Engineering a minibinder against a PepSY-like protein from Flavihumibacter

The starting design was a helical minibinder of 73 residues, modelled against a putative beta-lactamase-inhibitor-like, PepSY-like domain-containing protein from Flavihumibacter. All structures were predicted, and every effect on binding was judged from the computed interface rather than measured.

Target sequence, possibly one domain of the protein: MRSAIIAILFLSFVSLPKEGWAQIRKIPAVVTDAFKYKYRNAESVEWKDKLTHYVVYFQMNNDRYEAGFKNDGTWISSQKDITEDDVPDAVEEGLSKSKYADWEIDSYYQLIYPDDHLEYRLLVRKSDLNKRDLIFASNGRLLKDKLTL

Starting design: MISLFDYARKKDPKAYYRFLFKFIRLKIRINRIRESGKGFSDEDIDYIIRKLREIKELVPEEEFYEALIILLA

The predicted pose of the binder on its target:
């Protein structure tokens, strides 16, 4: 059984483009240890190698998260899936004052940084071809407005 | 939309923009449910009632009833 699994993995590895090989690198122990220390109760853990850093997707207390870690294990930031009800009053005001006030909102995220400040990311859509990625400060100031491809 | 809720906007602009956020989200949600043809679930009804209570606290009573008429039309 183990020999057949090794052979299948080897054949898959040979069939991949060379760029795909970089996506299979082992996750350093210093990174996985930093993650386990920060998020002791994480479940459904999935790692992605971004070459310059690592991203981990996980769940904790039924909430979905992603977190970024440098190759040396330094935590970069985290993103939490939230709902409309979790959005601060100031961010609601900020969106309503913007040109996106009547756009549909597909997703809400809380961005969490090492200095404990929070930002709010809203994915907004006017049409399937007209989508924006908005980042608000917790006081409702629009920090970033990017096209979503 | 500005002309519909002008008194609320002049009286308390911060509350007005919070009202706008909630009112627009609620209107979009109701319209989507109506267009789906699936009817209103218990979860949908709970959401609508909660949002109506929040909106009621953000605008004068007369403009709350105007908002309600728009949502139910």
């Amino acid at each position: 059984m183990r020999s057949a699994i090794i052979a299948i993995l080897f054949l898959s590895f040979v069939s991949l483009p060379k760029e795909g090989w970089a996506q299979i690198r082992k996750i350093p122990a210093v990174v996985t240890d930093a993650f386990k220390y920060k998020y002791r109760n994480a479940e459904s853990v999935e790692w992605k190698d971004k070459l310059t850093h690592y991203v981990v997707y996980f769940q904790m207390n039924n909430d979905r998260y992603e977190a970024g870690f440098k190759n040396d294990g330094t935590w970069i930031s985290s993103q939490k899936d939230i709902t409309e009800d979790d959005v601060p009053d100031a961010v609601e005001e900020g969106l309503s004052k913007s040109k996106y006030a009547d756009w549909e909102i597909d997703s809400y995220y809380q961005l969490i940084y090492p200095d404990d400040h929070l930002e709010y990311r809203l994915l907004v859509r006017k049409s399937d071809l007209n989508k924006r990625d908005l980042i608000f400060a917790s006081n409702g100031r629009l920090l970033k407005d990017k096209l979503t491809l | 939309m500005i002309s519909l809720f002008d008194y609320a906007r002049k009286k308390d602009p911060k509350a007005y923009y919070r009202f706008l956020f909630k009112f627009i989200r609620l209107k979009i949600r109701i319209n989507r449910i109506r267009e789906s043809g699936k009817g209103f679930s218990d979860e949908d009804i709970d959401y609508i009632i909660r949002k109506l209570r929040e909106i009621k606290e953000l605008v004068p009573e007369e403009e709350f009833y105007e908002a309600l008429i728009i949502l139910l039309a």

The binder's second helix lay across a largely acidic surface. At one end, Lys14, Arg18 and Lys22 formed salt bridges with target Glu93, Asp89 and Glu92, respectively, while Tyr17 and Phe21 supplied aromatic packing. Further along, Ile24, Arg25, Ile28 and Arg32 met the target stretch from Ala101 to Ile105. From the third helix, Tyr47, Arg50 and Lys51 engaged the target's Glu84 and Asp85.

Step 1. Mutating Arg18 and Lys51 both to Asn was predicted to weaken binding greatly. Arg18 had paired with target Asp89, and Lys51 with target Glu84 and Asp85, whereas the variant could not be placed reliably. Short, neutral asparagine cannot form salt bridges, which probably explained the loss. The starting design remained the parent sequence, the best so far and the basis for further mutation.

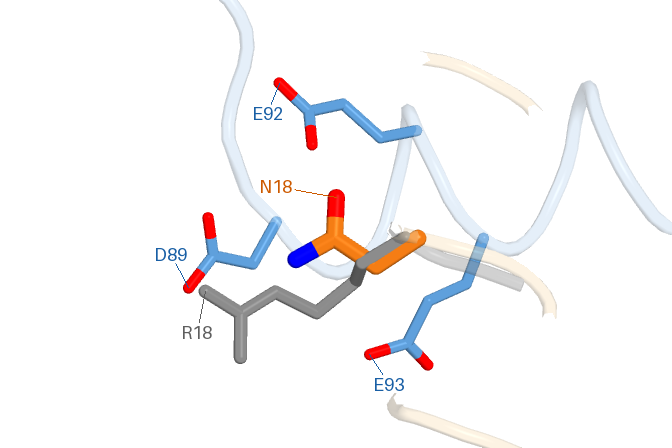
Arg18 to Asn, overlaid on the parent's pose near target Asp89, Glu92 and Glu93, with the old side chain gray, the new one orange and target residues blue. Only one of the repeated predictions is pictured each time, with dashes for its possible hydrogen bonds; the description keeps to bonds found in a majority of the models.

Step 2. With Leu20 to Glu and Phe21 to Ile, the design scored far below the parent sequence and was discarded. Leu20 had only grazed target Ser96, but Phe21 had rested against target Glu84, Glu92, Leu95 and Ile105. No convincing binding mode remained. Isoleucine may have failed to fill the ring's space, and glutamate may have been repelled by the acidic surface.

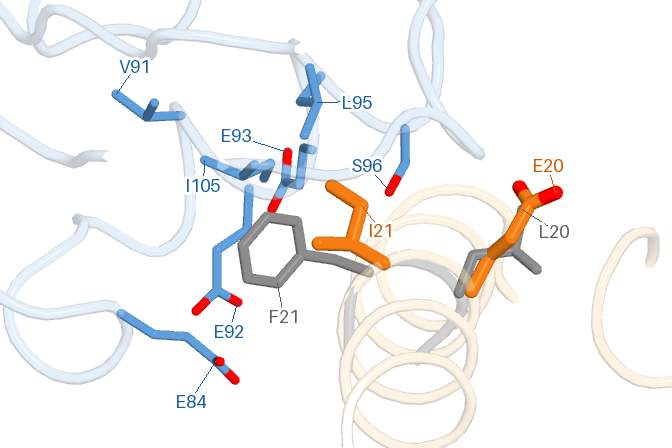
Phe21 to Ile and Leu20 to Glu, overlaid on the parent's pose near target Leu95, Ser96 and Ile105.

Step 3. Arg18 to Lys, Ile28 to Leu and Tyr47 to Thr made the modelled interface deteriorate sharply and were dropped. The original residues had touched target Asp89 and Glu93, Glu104, and Glu84, respectively; the variant's position was uncertain. Threonine was probably too short to reproduce the tyrosine's hydrogen bond to Glu84, although the two conservative mutations could also have contributed.

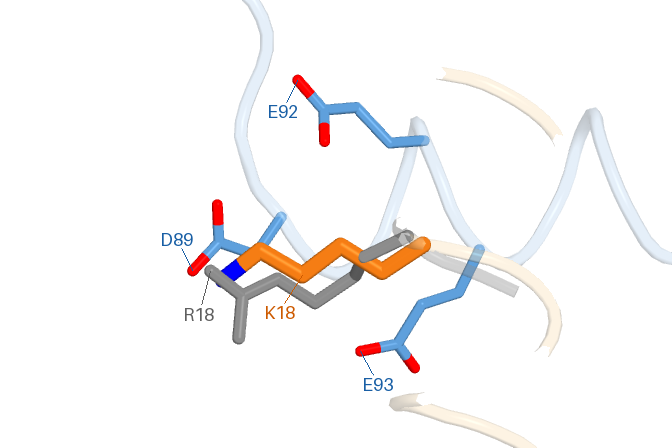
Arg18 to Lys, overlaid on the parent's pose near target Asp89, Glu92 and Glu93.

Step 4. The combination of Arg18 to Glu and Arg25 to Phe scored far below the parent sequence, which was retained. Arg25 had donated hydrogen bonds to the backbone of target Ala101 and Trp103, something a phenyl ring cannot do, and Glu18 would have faced like charges on target Asp89 and Glu93. Either could explain why no dependable complex emerged.

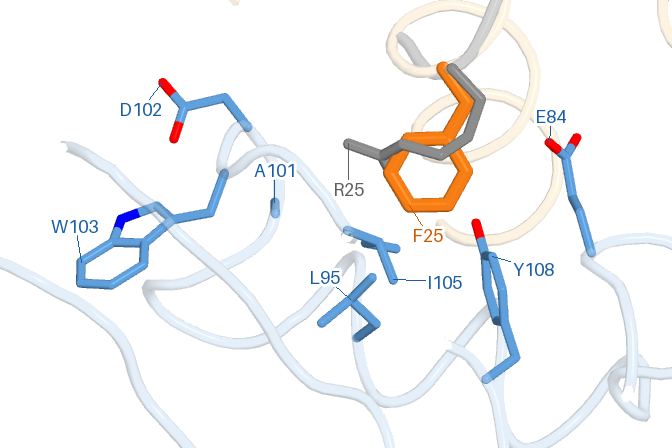
Arg25 to Phe, overlaid on the parent's pose near target Glu84, Ala101, Trp103 and Ile105.

Step 5. Ile55 to Leu together with Glu62 to Arg left predicted binding essentially unchanged. These positions, in the third and fourth helices, made no persistent contact with the target before or after mutation, consistent with a neutral result. The pair was not carried forward.

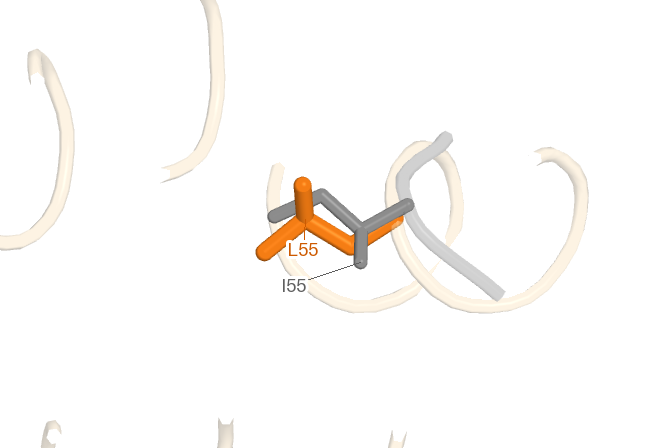
Ile55 to Leu, with no target residue near enough to draw.

Step 6. When Arg18 was changed to Gly and Ile28 to Asn, the modelled interface deteriorated severely, and the parent sequence stood. The binder no longer had a well-defined placement. Glycine removed the side chain that had paired with target Asp89 and may have loosened the helix, while polar asparagine probably replaced isoleucine poorly against target Glu104.

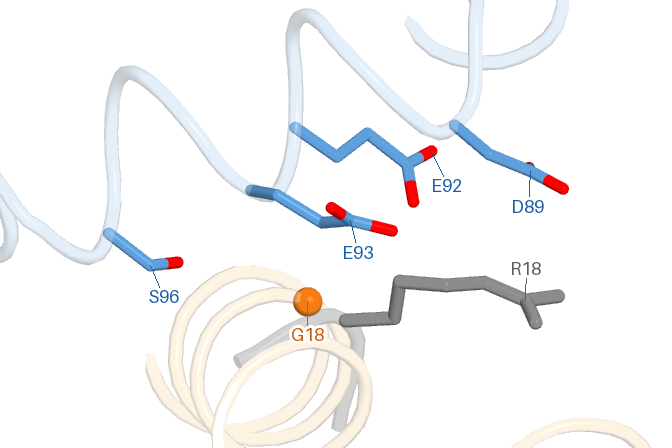
Arg18 to Gly, overlaid on the parent's pose near target Asp89, Glu92 and Glu93.

Step 7. Tyr17 to Arg and Phe23 to Leu were predicted to weaken binding markedly and were rejected. Tyr17 had lain against target Glu93, Ser96 and Lys97, whereas Phe23 had no regular target partner. The variant's contacts could not be established. Arginine might suit an acidic target in general, but here it removed a flat ring and may have been repelled by Lys97. An effect of Leu23 on the binder's fold was also possible.

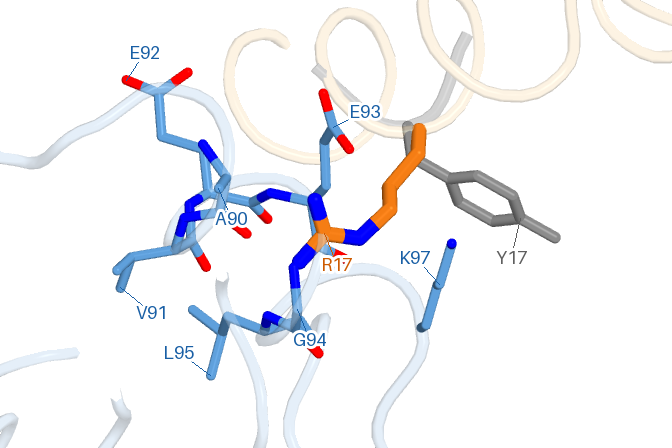
Tyr17 to Arg, overlaid on the parent's pose near target Glu93 and Lys97.

Step 8. Glu62 to Arg alone scored above the parent sequence and was adopted. Neither side chain touched the target consistently, so contacts did not explain the gain. A more positive overall charge may have complemented the acidic site. Comparison with step 5 suggested that Leu55 had offset the benefit there.

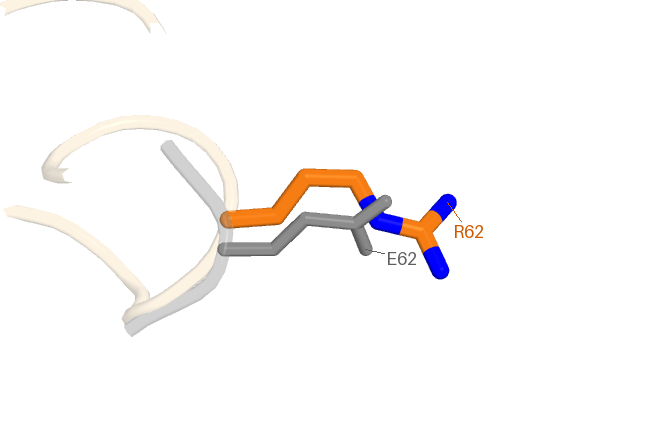
Glu62 to Arg, with no target residue near enough to draw.

Step 9. With Ile24 to Thr and Ile28 to Phe, the modelled interface improved, and both entered the parent sequence. Ile28 had contacted only target Glu104, whereas Phe28 spread across Asp102, Trp103 and Glu104. Thr24 kept the contact with target Asp102 but lost one that Ile24 had made with Ala101 in the parent. Binder Arg25 also gave up its hydrogen bond to the Ala101 backbone. Broader aromatic packing plausibly outweighed these losses, though polar threonine may also have suited the neighbouring aspartate; the two effects were not separated.

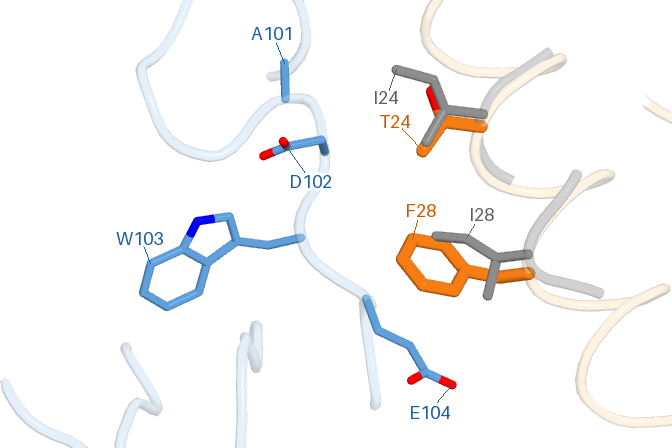
Ile28 to Phe and Ile24 to Thr beside target Ala101, Asp102, Trp103 and Glu104.

Step 10. Replacing both Leu20 and Arg25 with Phe gave a design that scored far below the parent sequence and was set aside. Leu20 had leaned on target Ser96, while Arg25 had lain against target Glu84 and Ile105 and hydrogen-bonded to the Trp103 backbone. The variant found no credible position. As in step 4, losing arginine's hydrogen-bond donors was a likely cause, perhaps compounded by crowding at position 20.

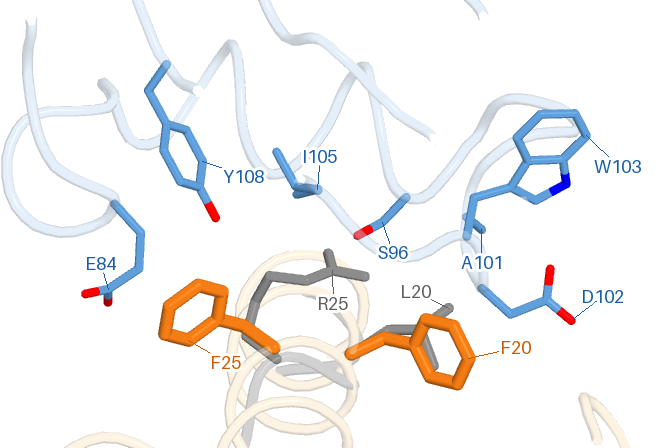
Arg25 to Phe and Leu20 to Phe near target Glu84, Ser96, Trp103 and Ile105.

Step 11. Ser3 to Tyr, Phe64 to Tyr and Glu66 to Leu were together predicted to strengthen binding, and all were kept. Position 3 lay in a loop and the others in the fourth helix. None engaged the target steadily in either design, leaving the gain without a direct explanation. Removing another negative charge or altering the binder's own packing may have helped.

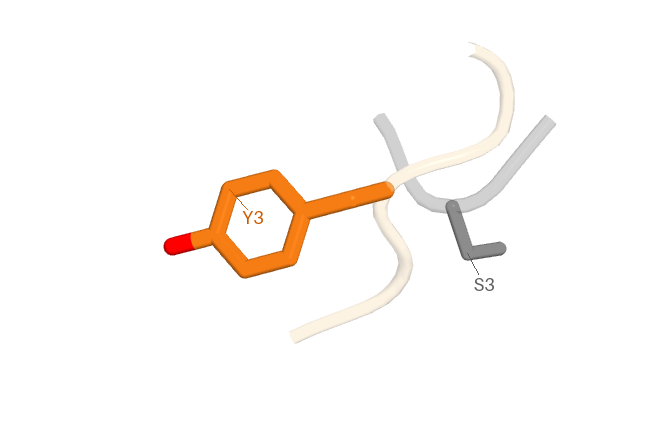
Ser3 to Tyr, with no target residue near enough to draw.

Step 12. After Phe21 to Asn, Tyr47 to His and Lys51 to Thr, the modelled interface deteriorated drastically, so the parent sequence was unchanged. No trustworthy arrangement of the chains was found. Asparagine was probably a poor substitute for the ring against hydrophobic target Leu95 and Ile105. The other mutations simultaneously removed side chains that had held target Glu84 and Asp85.

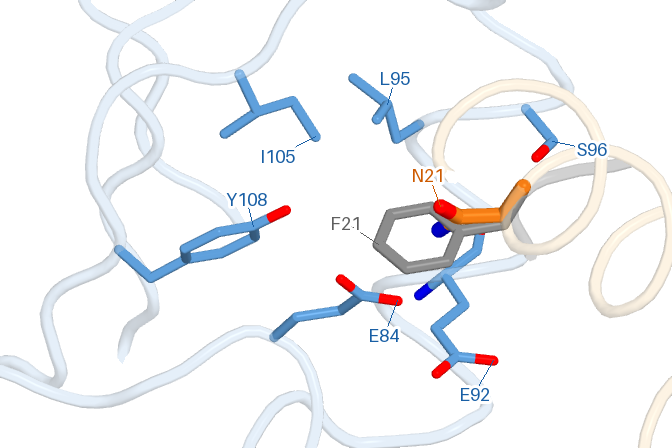
Phe21 to Asn, overlaid on the parent's pose near target Glu92, Leu95, Ser96 and Ile105.

Step 13. The single mutation Tyr47 to Arg scored far below the parent sequence and was not kept. Tyrosine had both pressed against target Glu84 and hydrogen-bonded to it. Arginine, despite its complementary charge, made no lasting target contact, and the return of binder Arg25's hydrogen bond to the target Ala101 backbone did not compensate. The position appeared to favor a rigid ring presenting a hydroxyl over a flexible cation.

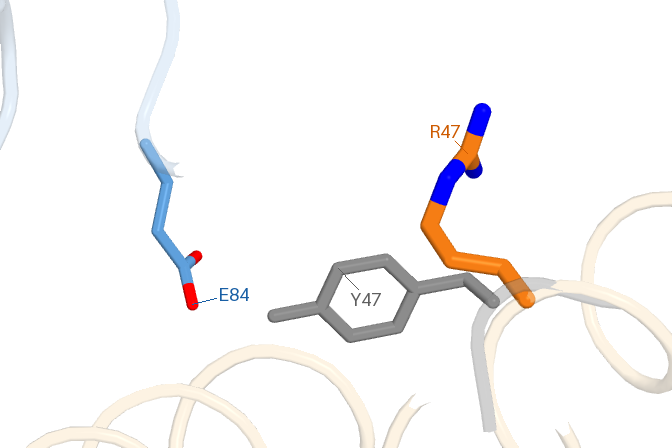
Tyr47 to Arg beside target Glu84.

Step 14. Tyr17 to Trp, Arg18 to Lys and Arg25 to Lys were predicted to weaken binding substantially and were abandoned. In the parent sequence, Arg18 bridged target Asp89 and Glu92, and Arg25 bonded to the target Trp103 backbone. Although charge and aromatic character were preserved, the variant could not be positioned with confidence. Lysine may have lacked the reach and hydrogen-bonding geometry of arginine, or tryptophan may have been too bulky beside target Glu93, Ser96 and Lys97.

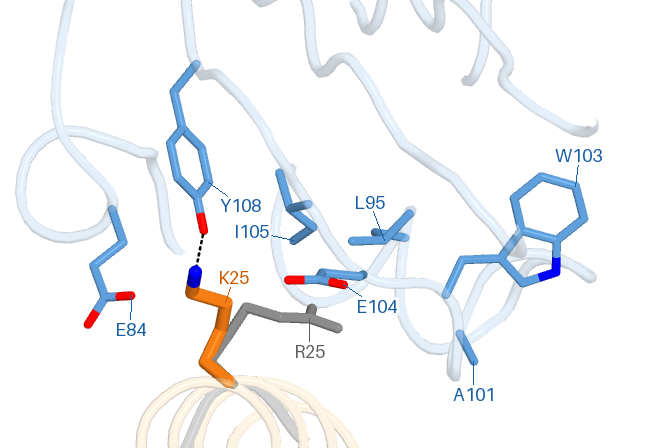
Arg25 to Lys near target Glu84, Ala101, Trp103 and Ile105.

Step 15. A variant carrying Arg18 to Pro, Thr24 to Arg and Arg25 to His scored far below the parent sequence and went no further. Its placement was unresolved, so any pairing of Arg24 with target Asp102, which Thr24 had touched, could not be assessed. Proline probably distorted the second helix besides removing the salt bridges of Arg18, and histidine may have fallen short of the target Trp103 backbone.

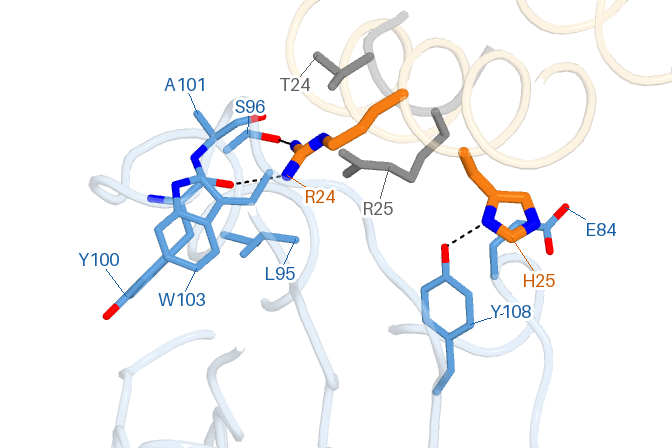
Arg25 to His and Thr24 to Arg near target Glu84, Tyr100, Ala101 and Trp103.

Step 16. Tyr17 to Arg, combined with the reversion of Phe28 to Ile, caused the modelled interface to deteriorate greatly, and neither was retained. Without the rings that had covered target Glu93, Ser96 and Lys97 at one end and Asp102 through Glu104 at the other, no clear binding mode survived. Because Ile28 had been tolerated in earlier parents, and Arg17 had also featured in step 7, the tyrosine's loss was the stronger suspect.

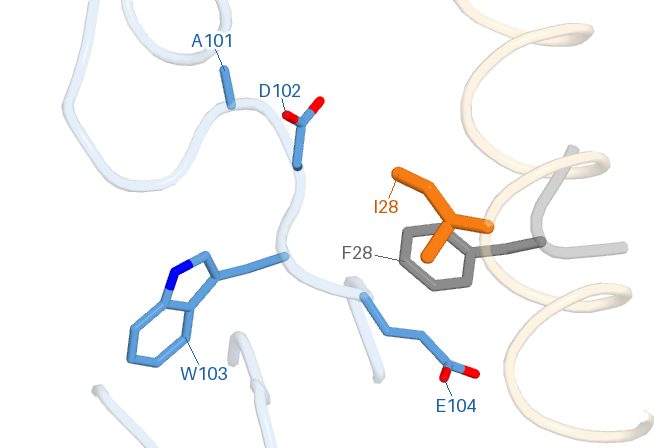
Phe28 to Ile beside target Ala101, Asp102, Trp103 and Glu104.

The best design was the parent sequence established in step 11, which scored far above the start and had a confidently predicted interface. It carried Ser3 to Tyr, Ile24 to Thr, Ile28 to Phe, Glu62 to Arg, Phe64 to Tyr and Glu66 to Leu.

Final design: MIYLFDYARKKDPKAYYRFLFKFTRLKFRINRIRESGKGFSDEDIDYIIRKLREIKELVPEREYYLALIILLA

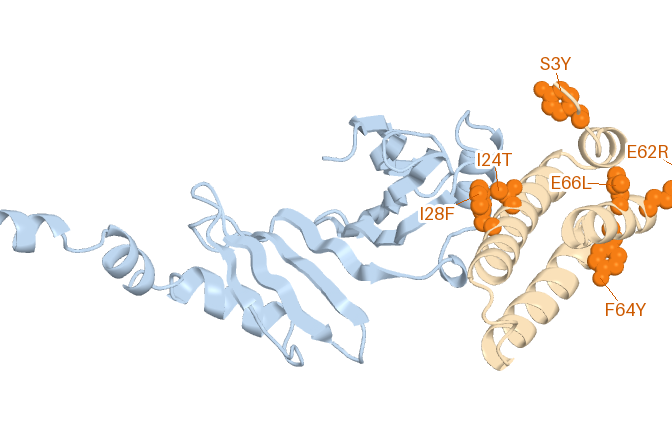
The final complex, with the target pale blue, the binder pale orange and side chains differing from the start shown as orange spheres.

For this target, the predictions favored a helix combining aromatic packing with well-placed positive charges. The binder's rings were Tyr17 against target Glu93, Ser96 and Lys97, Phe21 against Leu95 and Ile105, and Phe28, accompanied by small, polar Thr24, over Asp102 through Glu104. Arginine appeared preferable at binder position 18, for target Asp89 and Glu92, and at 25, for the Trp103 backbone. Binder Lys14, Lys22, Arg32, Arg50 and Lys51 supplied further salt bridges, though of these only Lys51 was varied. Tyr47 against target Glu84 was the only interface preference tested in isolation; the others were inferred from combined mutations.

The predictions argued against shrinking the aromatic residues, adding acids to the binding face, placing glycine or proline in the contact helix, or assuming that any cation would serve beside a carboxylate. Away from the interface, they tentatively favored fewer negative charges.